Mutating a minibinder against 5-formyltetrahydrofolate cyclo-ligase

The starting design is a helical minibinder of 65 residues, set against a largely helical surface of 5-formyltetrahydrofolate cyclo-ligase from Weissella kandleri.

Target sequence: MDKAAIRTRSQQLLKQQTDGQRGQLMSRLVQQVTQLSEWQASQTVALFMAQPFEIPTQLLVQIALQQGKAVTVPKVYSKHAMRLEQINTTTQYERSQFGVLEPVDTKAIAPEKIDFWVVPGLAFSTDLQRVGFGAGYYDRVLSQTDGYKLGITIRSNYYVAASWPIDKFDVAMDAVLVVDDQENEKRG

Starting binder sequence: MSKKEKADIEMFIAVVEEFIRLLEAYIAGEKSPEISQIAAFRDSKQLLAYFKEAAKVLREELKKQ

Predicted complex (target, then binder):
Amino acid sequence: MDKAAIRTRSQQLLKQQTDGQRGQLMSRLVQQVTQLSEWQASQTVALFMAQPFEIPTQLLVQIALQQGKAVTVPKVYSKHAMRLEQINTTTQYERSQFGVLEPVDTKAIAPEKIDFWVVPGLAFSTDLQRVGFGAGYYDRVLSQTDGYKLGITIRSNYYVAASWPIDKFDVAMDAVLVVDDQENEKRG
Amino acid sequence: MSKKEKADIEMFIAVVEEFIRLLEAYIAGEKSPEISQIAAFRDSKQLLAYFKEAAKVLREELKKQ
Repeated sequence: MDKAAIRTRSQQLLKQQTDGQRGQLMSRLVQQVTQLSEWQASQTVALFMAQPFEIPTQLLVQIALQQGKAVTVPKVYSKHAMRLEQINTTTQYERSQFGVLEPVDTKAIAPEKIDFWVVPGLAFSTDLQRVGFGAGYYDRVLSQTDGYKLGITIRSNYYVAASWPIDKFDVAMDAVLVVDDQENEKRG
Repeated sequence: MSKKEKADIEMFIAVVEEFIRLLEAYIAGEKSPEISQIAAFRDSKQLLAYFKEAAKVLREELKKQ
């Protein structure tokens, strides 16, 4: 399956989630991310303002701020330039031409200063490959960092191995979290 | 679960409940300085549904002790 077909399938599966399913994903994301030792050690994190079809990140953003971390989210400045902008509890937002919430009157943090990244995508694989939305914004900023790269996905968009062509500019993840997978949870 | 996990879930619930109160107030047409932080969000009713389900899931996790 080529990248275009994967993107179409993956978007359809994300859009088919109900509001209840997305609420479950939002709480599971927070529970699973905050248990990672890499997260607990991190001081400056890159998150994102999830679009309506994506895994909701709104709770994780608030928890990260509550934990006293420096939190950044994307802002697109041009066709080829995305920066990570520091936010706080008083930050105001506007909608981009693509419908994404972007912060207003904020300052960029250099990618090399971000020690933990929560990375969106339309497909991920067990060999840590990612299919993005096609514009290459994350691949460009991730090439500039040594920070921990956590891809987040749902099970239906997670592949045992990358079945798509890997371009030389594609950046692999350090780990992939399958948010609706509970096999690793233990009950006392 | 561990004490840390329980405390984390309790904190998550507190944050979720705060946002539910703000979203319900916003949808009801109330005005306050705190509500401005959510005014740019896409669909307040959709987001409210997310937070309500998250509260349910987190409370169920807390009860599994």

All structures and effects on binding here are a model's predictions, and none has been measured.

The binder's first helix lays Met11, Phe12, Val15, Val16 and Phe19 over a patch that includes target Val30, Leu59 and Ile63. Its third helix follows the target from Asp19 to Gln31, with binder Phe51 against target Met26, Gln58 and Leu59. The binder loop from Ala40 to Arg42 reaches target Tyr93, Arg95 and Leu101. Each candidate is made from the baseline, meaning the best design so far, and is compared with it. Mutated residues always belong to the binder.

1. The first candidate changes glutamine 37 to asparagine, in the second helix, where the glutamine only grazes target Thr89. The model expects binding to hold about level. Asn37 rests on Thr89 and hydrogen bonds to its backbone, but binder Ala40 and Phe51 lose contact with target Tyr93 and Gln58, respectively. Gain and loss may cancel, and the baseline stays.

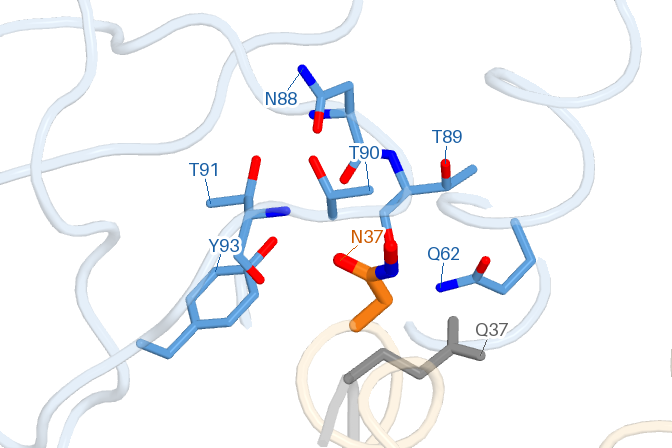
Glutamine 37 to asparagine near target Thr89 and Tyr93, with the old binder laid onto the new pose, the old side chain gray, the new one orange and target residues blue. Only one of the repeated predictions is pictured each time, with dashes for its possible hydrogen bonds; the description keeps to bonds found in a majority of the models.

2. This candidate combines glutamine 37 to serine, alanine 54 to tyrosine and valine 57 to tyrosine. Gln37 grazes target Thr89, while in the third helix Ala54 brushes target Gly23, Met26 and Ser27, and Val57 lies on target Gln24 and Ser27. Predicted binding is severely impaired. The binder adopts a different pose, in which Tyr54 hydrogen bonds to target Gln31, Ser37 makes only glancing contacts and Tyr57 has no steady partner. Two large rings may not fit where the helices approach closely, though no mutation is tested alone.

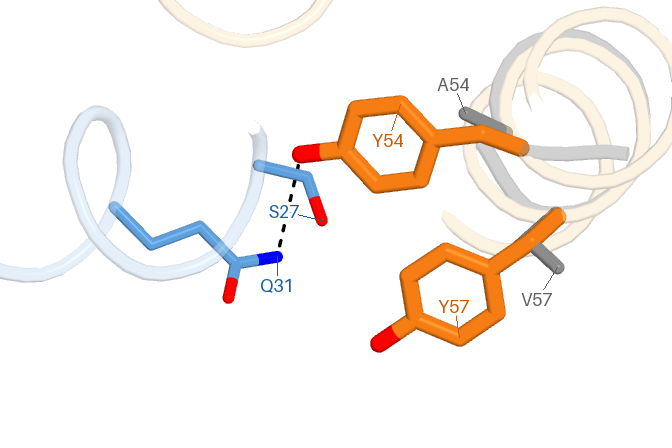
Alanine 54 to tyrosine and valine 57 to tyrosine near target Ser27 and Gln31, with the old binder laid onto the new pose.

3. Next come phenylalanine 12 to leucine, leucine 47 to threonine and valine 57 to threonine. Phe12 spans target Val30, Gln31, Thr34 and Ile63, Leu47 meets target Gln58, and Val57 covers target Gln24 and Ser27. The computed consequence is that binding worsens greatly. Leu12 keeps only Val30 and Ile63, Thr47 has no lasting contact, and Thr57 barely reaches its neighbors. Thinner packing at several sites is a plausible cause.

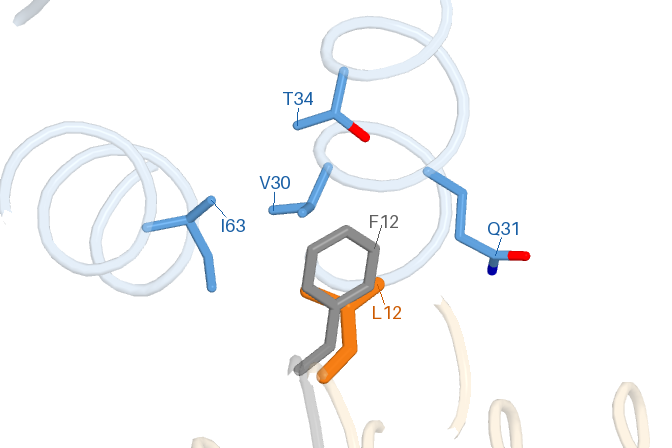
Phenylalanine 12 to leucine beside target Val30, Gln31, Thr34 and Ile63.

4. Here the mutation is glutamate 53 to leucine. The glutamate, in the third helix, lies over target Gly20, Gly23 and Gln24 and hydrogen bonds to Gln24. Following this change, the complex is predicted to be far less stable. Leu53 still touches the glycines but loses Gln24. A branched, oily side chain probably suits this polar surface poorly, although the lost hydrogen bond need not be the reason.

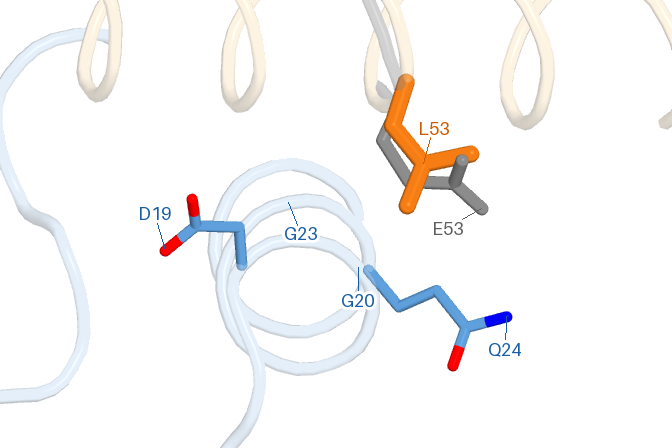
Glutamate 53 to leucine beside target Gly20, Gly23 and Gln24.

5. This candidate changes tyrosine 50 to histidine, replacing a third-helix ring that contacts target Asp19, Arg22, Gly23, Met26 and Pro56. With histidine in place, the binder roughly matches the baseline in the model. His50 hydrogen bonds to Asp19 and keeps Arg22 and Met26, while binder Ala54 settles onto Met26. New contacts may offset the smaller ring's reach. The baseline keeps its tyrosine.

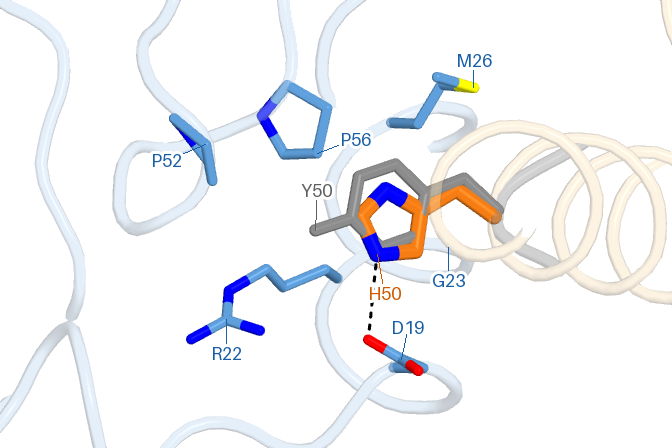
Tyrosine 50 to histidine among target Asp19, Arg22, Gly23, Met26 and Pro56.

6. Leucine 47 to glutamine alters a residue early in the third helix that leans on target Gln58. The model expects binding to stay about the same. Gln47 hydrogen bonds to Gln58, and binder Phe41 now touches that residue too. A polar contact can apparently stand in for a nonpolar one here, but the mutation is not kept.

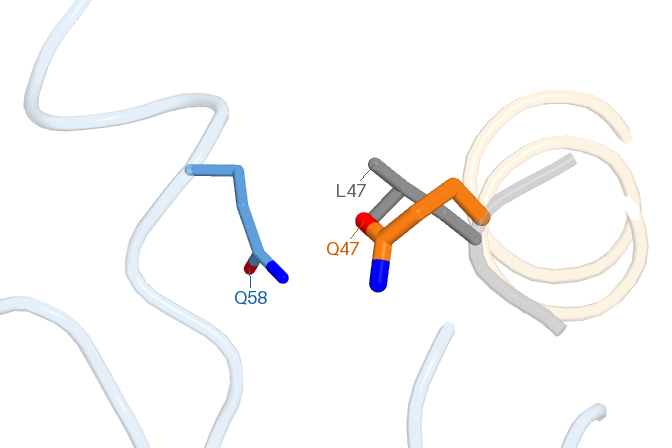
Leucine 47 to glutamine beside target Gln58.

7. With tyrosine 50 to asparagine, the ring that stretches across target Asp19, Arg22, Gly23, Met26 and Pro56 gives way to a short amide. Predicted binding is essentially unchanged. Asn50 touches only Arg22, and binder Ala54 again rests on Met26. The tyrosine's broad footprint seems to contribute less than its size suggests. The baseline stands.

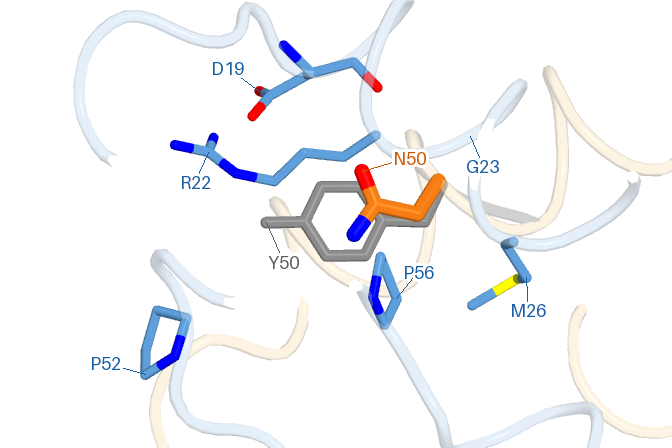
Tyrosine 50 to asparagine near target Asp19, Arg22 and Met26.

8. This candidate joins arginine 42 to methionine, leucine 47 to threonine and glutamate 53 to glutamine. Arg42 touches target Pro52 and the similarly charged Arg95, Leu47 meets target Gln58, and Glu53 hydrogen bonds to target Gln24. In the prediction, binding worsens. Met42 turns to Gln58, which Thr47 now hardly reaches, and Gln53 keeps its packing without the hydrogen bond. Removing the likely repulsion from Arg95 is not enough to lift this combination, and the loss cannot be assigned to one mutation.

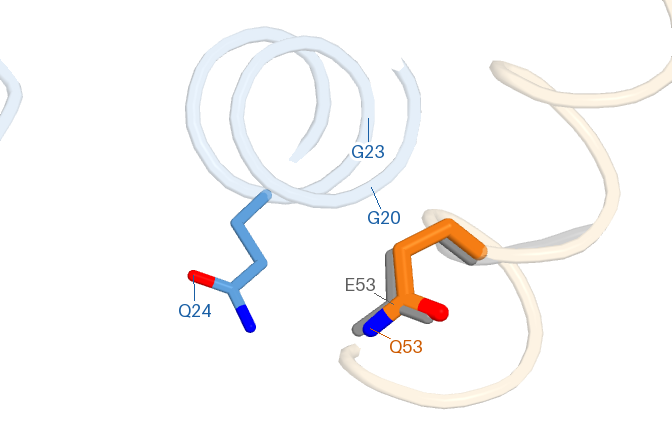
Glutamate 53 to glutamine beside target Gly20, Gly23 and Gln24.

9. Now the mutations are phenylalanine 12 to arginine, alanine 40 to glycine and tyrosine 50 to phenylalanine. Phe12 covers the patch around target Val30 and Ile63, Ala40 touches target Tyr93 and makes a backbone hydrogen bond to target Arg95, and Tyr50 lies by target Arg22. The modelled complex is far less stable, with no reliable placement of the binder and so no contacts to interpret. A charge on a hydrophobic patch is a reasonable suspect, as is a loop loosened by glycine.

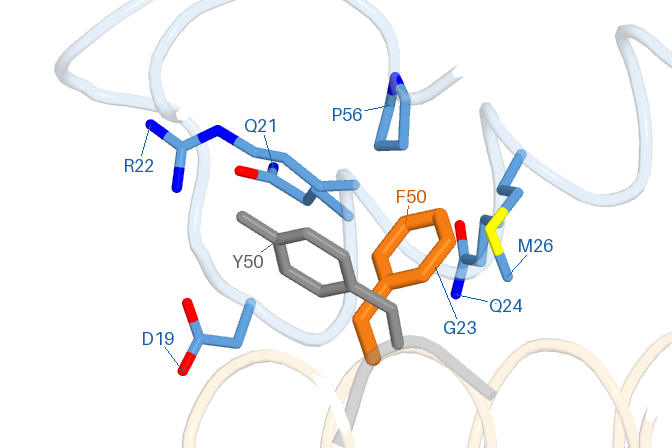
Tyrosine 50 to phenylalanine near target Asp19, Arg22 and Met26, with the variant laid onto the earlier design's pose.

10. Serine 36 to alanine removes a hydroxyl from the second helix, where the serine just brushes target Gln92. With alanine in place, the binder is predicted to perform much like the baseline. Ala36 brushes Gln92 equally lightly, suggesting that little depends on the hydroxyl. The serine stays.

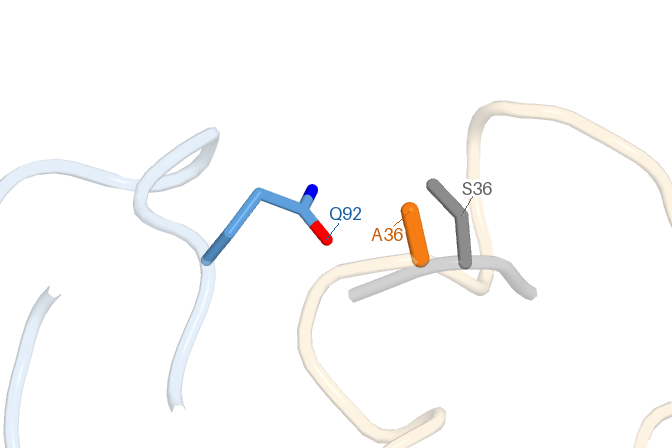
Serine 36 to alanine beside target Gln92.

11. Tyrosine 50 to glutamate puts an acid in place of the ring lying against target Asp19, Arg22, Gly23, Met26 and Pro56. The model expects binding to rise. Glu50 forms a salt bridge with Arg22, despite also sitting near the negatively charged Asp19. Binder Gln46 trades its hydrogen bond with Asp19 for one to the backbone of target Pro52, and binder Asp43 and Ala49 gain contacts with Pro52 and Asp19, respectively. Since histidine and asparagine only break even here, the charge pairing probably supplies the advantage. This candidate becomes the baseline.

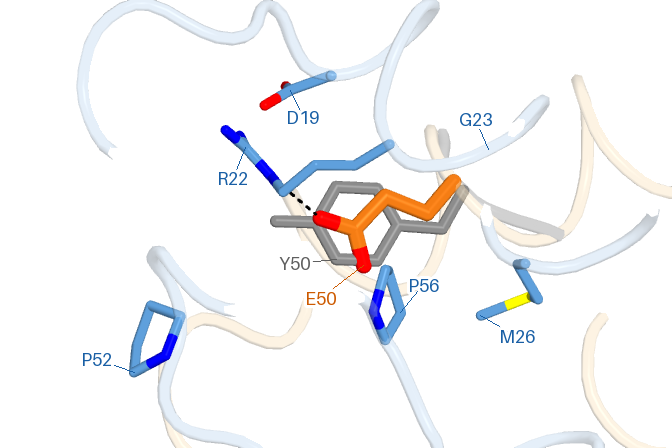
Tyrosine 50 to glutamate among target Asp19, Arg22, Gly23 and Pro52.

12. This candidate carries valine 16 to alanine, phenylalanine 19 to methionine and glutamate 53 to glutamine. In the first helix, Val16 touches target Leu59 and Phe19 touches target Gln62, while Glu53 hydrogen bonds to target Gln24. Binding-wise, the variant is predicted to be improved. Ala16 and Met19 keep their partners, and binder Val15 and Ala54 gain target Gln62 and Ser27, respectively. Less bulk may let the helices seat more closely, though no single mutation can be credited. Gln53 touches only target Gly20 and Gly23, so the bond to Gln24 appears dispensable. All three mutations join Glu50 in the new baseline.

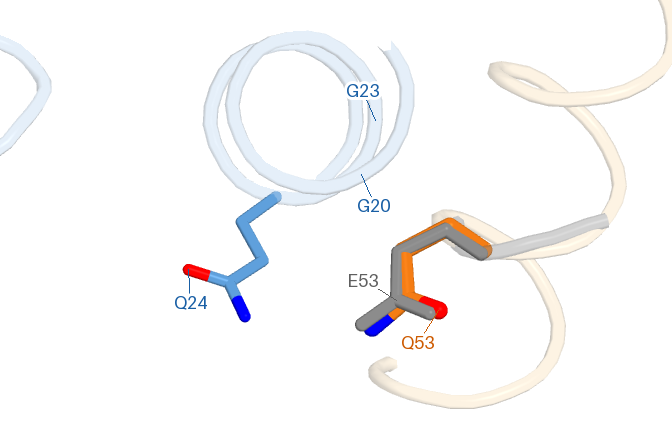
Glutamate 53 to glutamine near target Gly20, Gly23 and Gln24.

13. Valine 57 to aspartate places a charge where the valine rests on target Gln24 and Ser27. The computed result is that binding roughly holds. Asp57 gives up that packing and hydrogen bonds to Ser27, apparently an even exchange on this polar surface. The baseline retains valine.

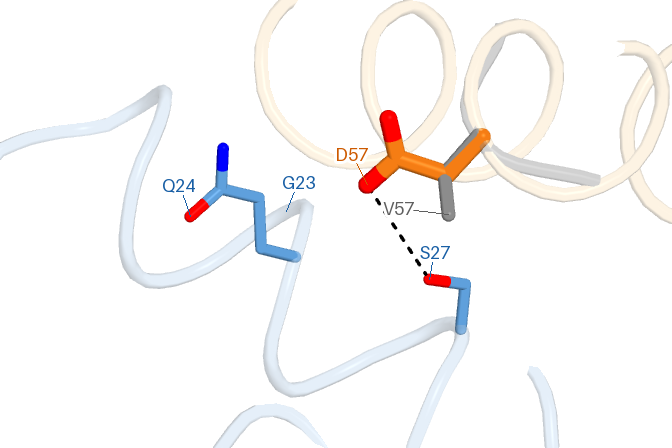
Valine 57 to aspartate beside target Gln24 and Ser27.

14. Next are phenylalanine 12 to valine, phenylalanine 51 to tyrosine and alanine 54 to valine. Phe12 spans target Val30, Gln31, Thr34 and Ile63, Phe51 meets target Met26, Gln58 and Leu59, and Ala54 sits on target Met26 and Ser27. Following these mutations, the complex is expected to be less stable. Val12 loses Gln31 and Thr34. Tyr51 loses Gln58 but hydrogen bonds to the backbone of Leu59, and Val54 adds target Gly23 and Leu59. Binder Met11, Val15 and Ala16 all shed contacts, so the combination may loosen the first helix.

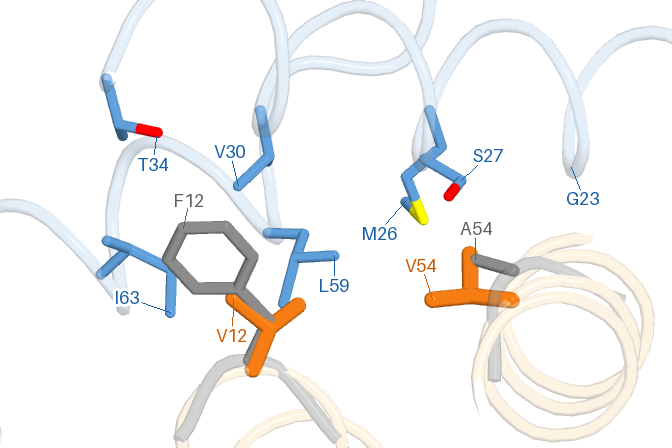
Phenylalanine 12 to valine and alanine 54 to valine near target Met26, Ser27, Val30, Leu59 and Ile63.

15. This candidate combines glutamate 10 to lysine, glutamate 18 to arginine and leucine 58 to phenylalanine. Neither first-helix glutamate has a steady partner, and Leu58 lies on target Ser27 and Gln31. With these in place, the binder about matches the baseline in predicted binding. Lys10 remains free, Arg18 hydrogen bonds to target Gln66, and Phe58 extends to target Val30 and Leu59. Binder Ala16 loses Leu59 and binder Glu50 loses its packing on target Asp19, which may offset the gains. Nothing is carried forward.

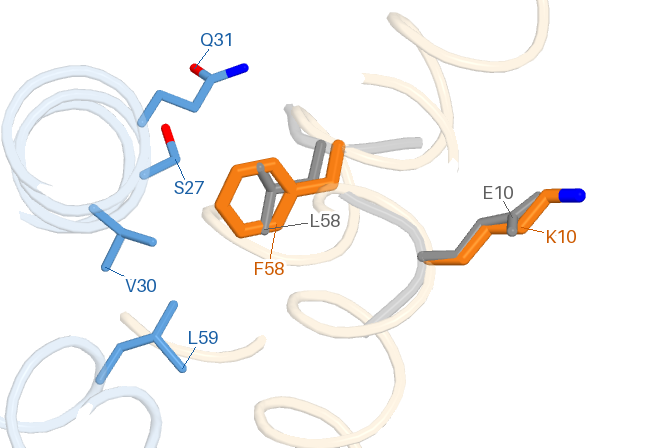
Leucine 58 to phenylalanine and glutamate 10 to lysine, with target Ser27, Val30, Gln31 and Leu59.

16. Here the mutations are isoleucine 9 to leucine, glutamine 46 to serine and alanine 49 to valine. Ile9 grazes target Gln31, Gln46 and Ala49 both touch target Asp19, and Gln46 also bonds to the backbone of target Pro52. The model expects binding to hold, more or less. Leu9 and Val49 repeat the old contacts, and Ser46 hydrogen bonds to Asp19 instead. One polar link seems to substitute for another, and the baseline remains.

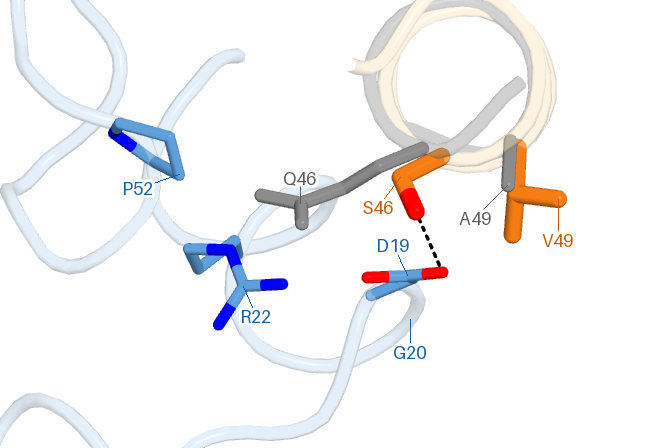
Glutamine 46 to serine and alanine 49 to valine near target Asp19 and Pro52.

17. This candidate makes the changes alanine 16 to phenylalanine, glutamine 46 to tyrosine and glutamate 61 to lysine. Ala16 contacts target Leu59, Gln46 reaches target Asp19 and Pro52, and Glu61 skims target Gln31. Predicted binding is badly impaired, and the model cannot settle on a pose. Crowding by either new ring is conceivable, but there are no dependable contacts to confirm it.

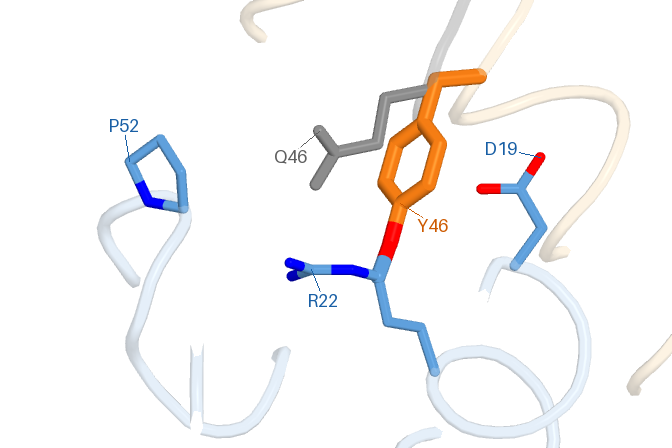
Glutamine 46 to tyrosine near target Asp19, Arg22 and Pro52.

The best design is candidate 12, which has a confidently modelled interface and is predicted to bind better than the start. It carries valine 16 to alanine, phenylalanine 19 to methionine, tyrosine 50 to glutamate and glutamate 53 to glutamine.

Final binder sequence: MSKKEKADIEMFIAVAEEMIRLLEAYIAGEKSPEISQIAAFRDSKQLLAEFKQAAKVLREELKKQ

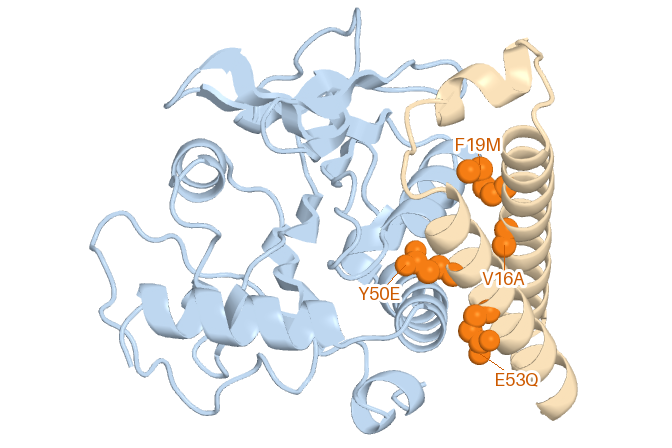
The whole final complex, with the target pale blue, the binder pale orange and the side chains that differ from the start as orange spheres.

For this target, the predictions favor a hydrophobic center with polar edges. Binder Met11, Phe12, Val15 and Phe51 cover the patch formed by target Met26, Val30, Leu59 and Ile63. Every candidate that replaces Phe12 fares worse, though always alongside other mutations, so that ring is best kept. Small residues at binder positions 16 and 54 and methionine at 19 accompany the best packing, while the binder loop holds target Arg95 through the backbone of Ala40.

At the edge, the clearest predicted gain comes from glutamate at binder position 50, paired with target Arg22. Binder position 53 appears to need a polar side chain, either glutamate or glutamine. Binder positions 47 and 57 accept glutamine and aspartate, respectively, each making a hydrogen bond without a clear gain. The predictions argue against leucine at 53 and, less certainly because these mutations come only in groups, against threonine at 47 and large rings at 16, 46, 54 or 57.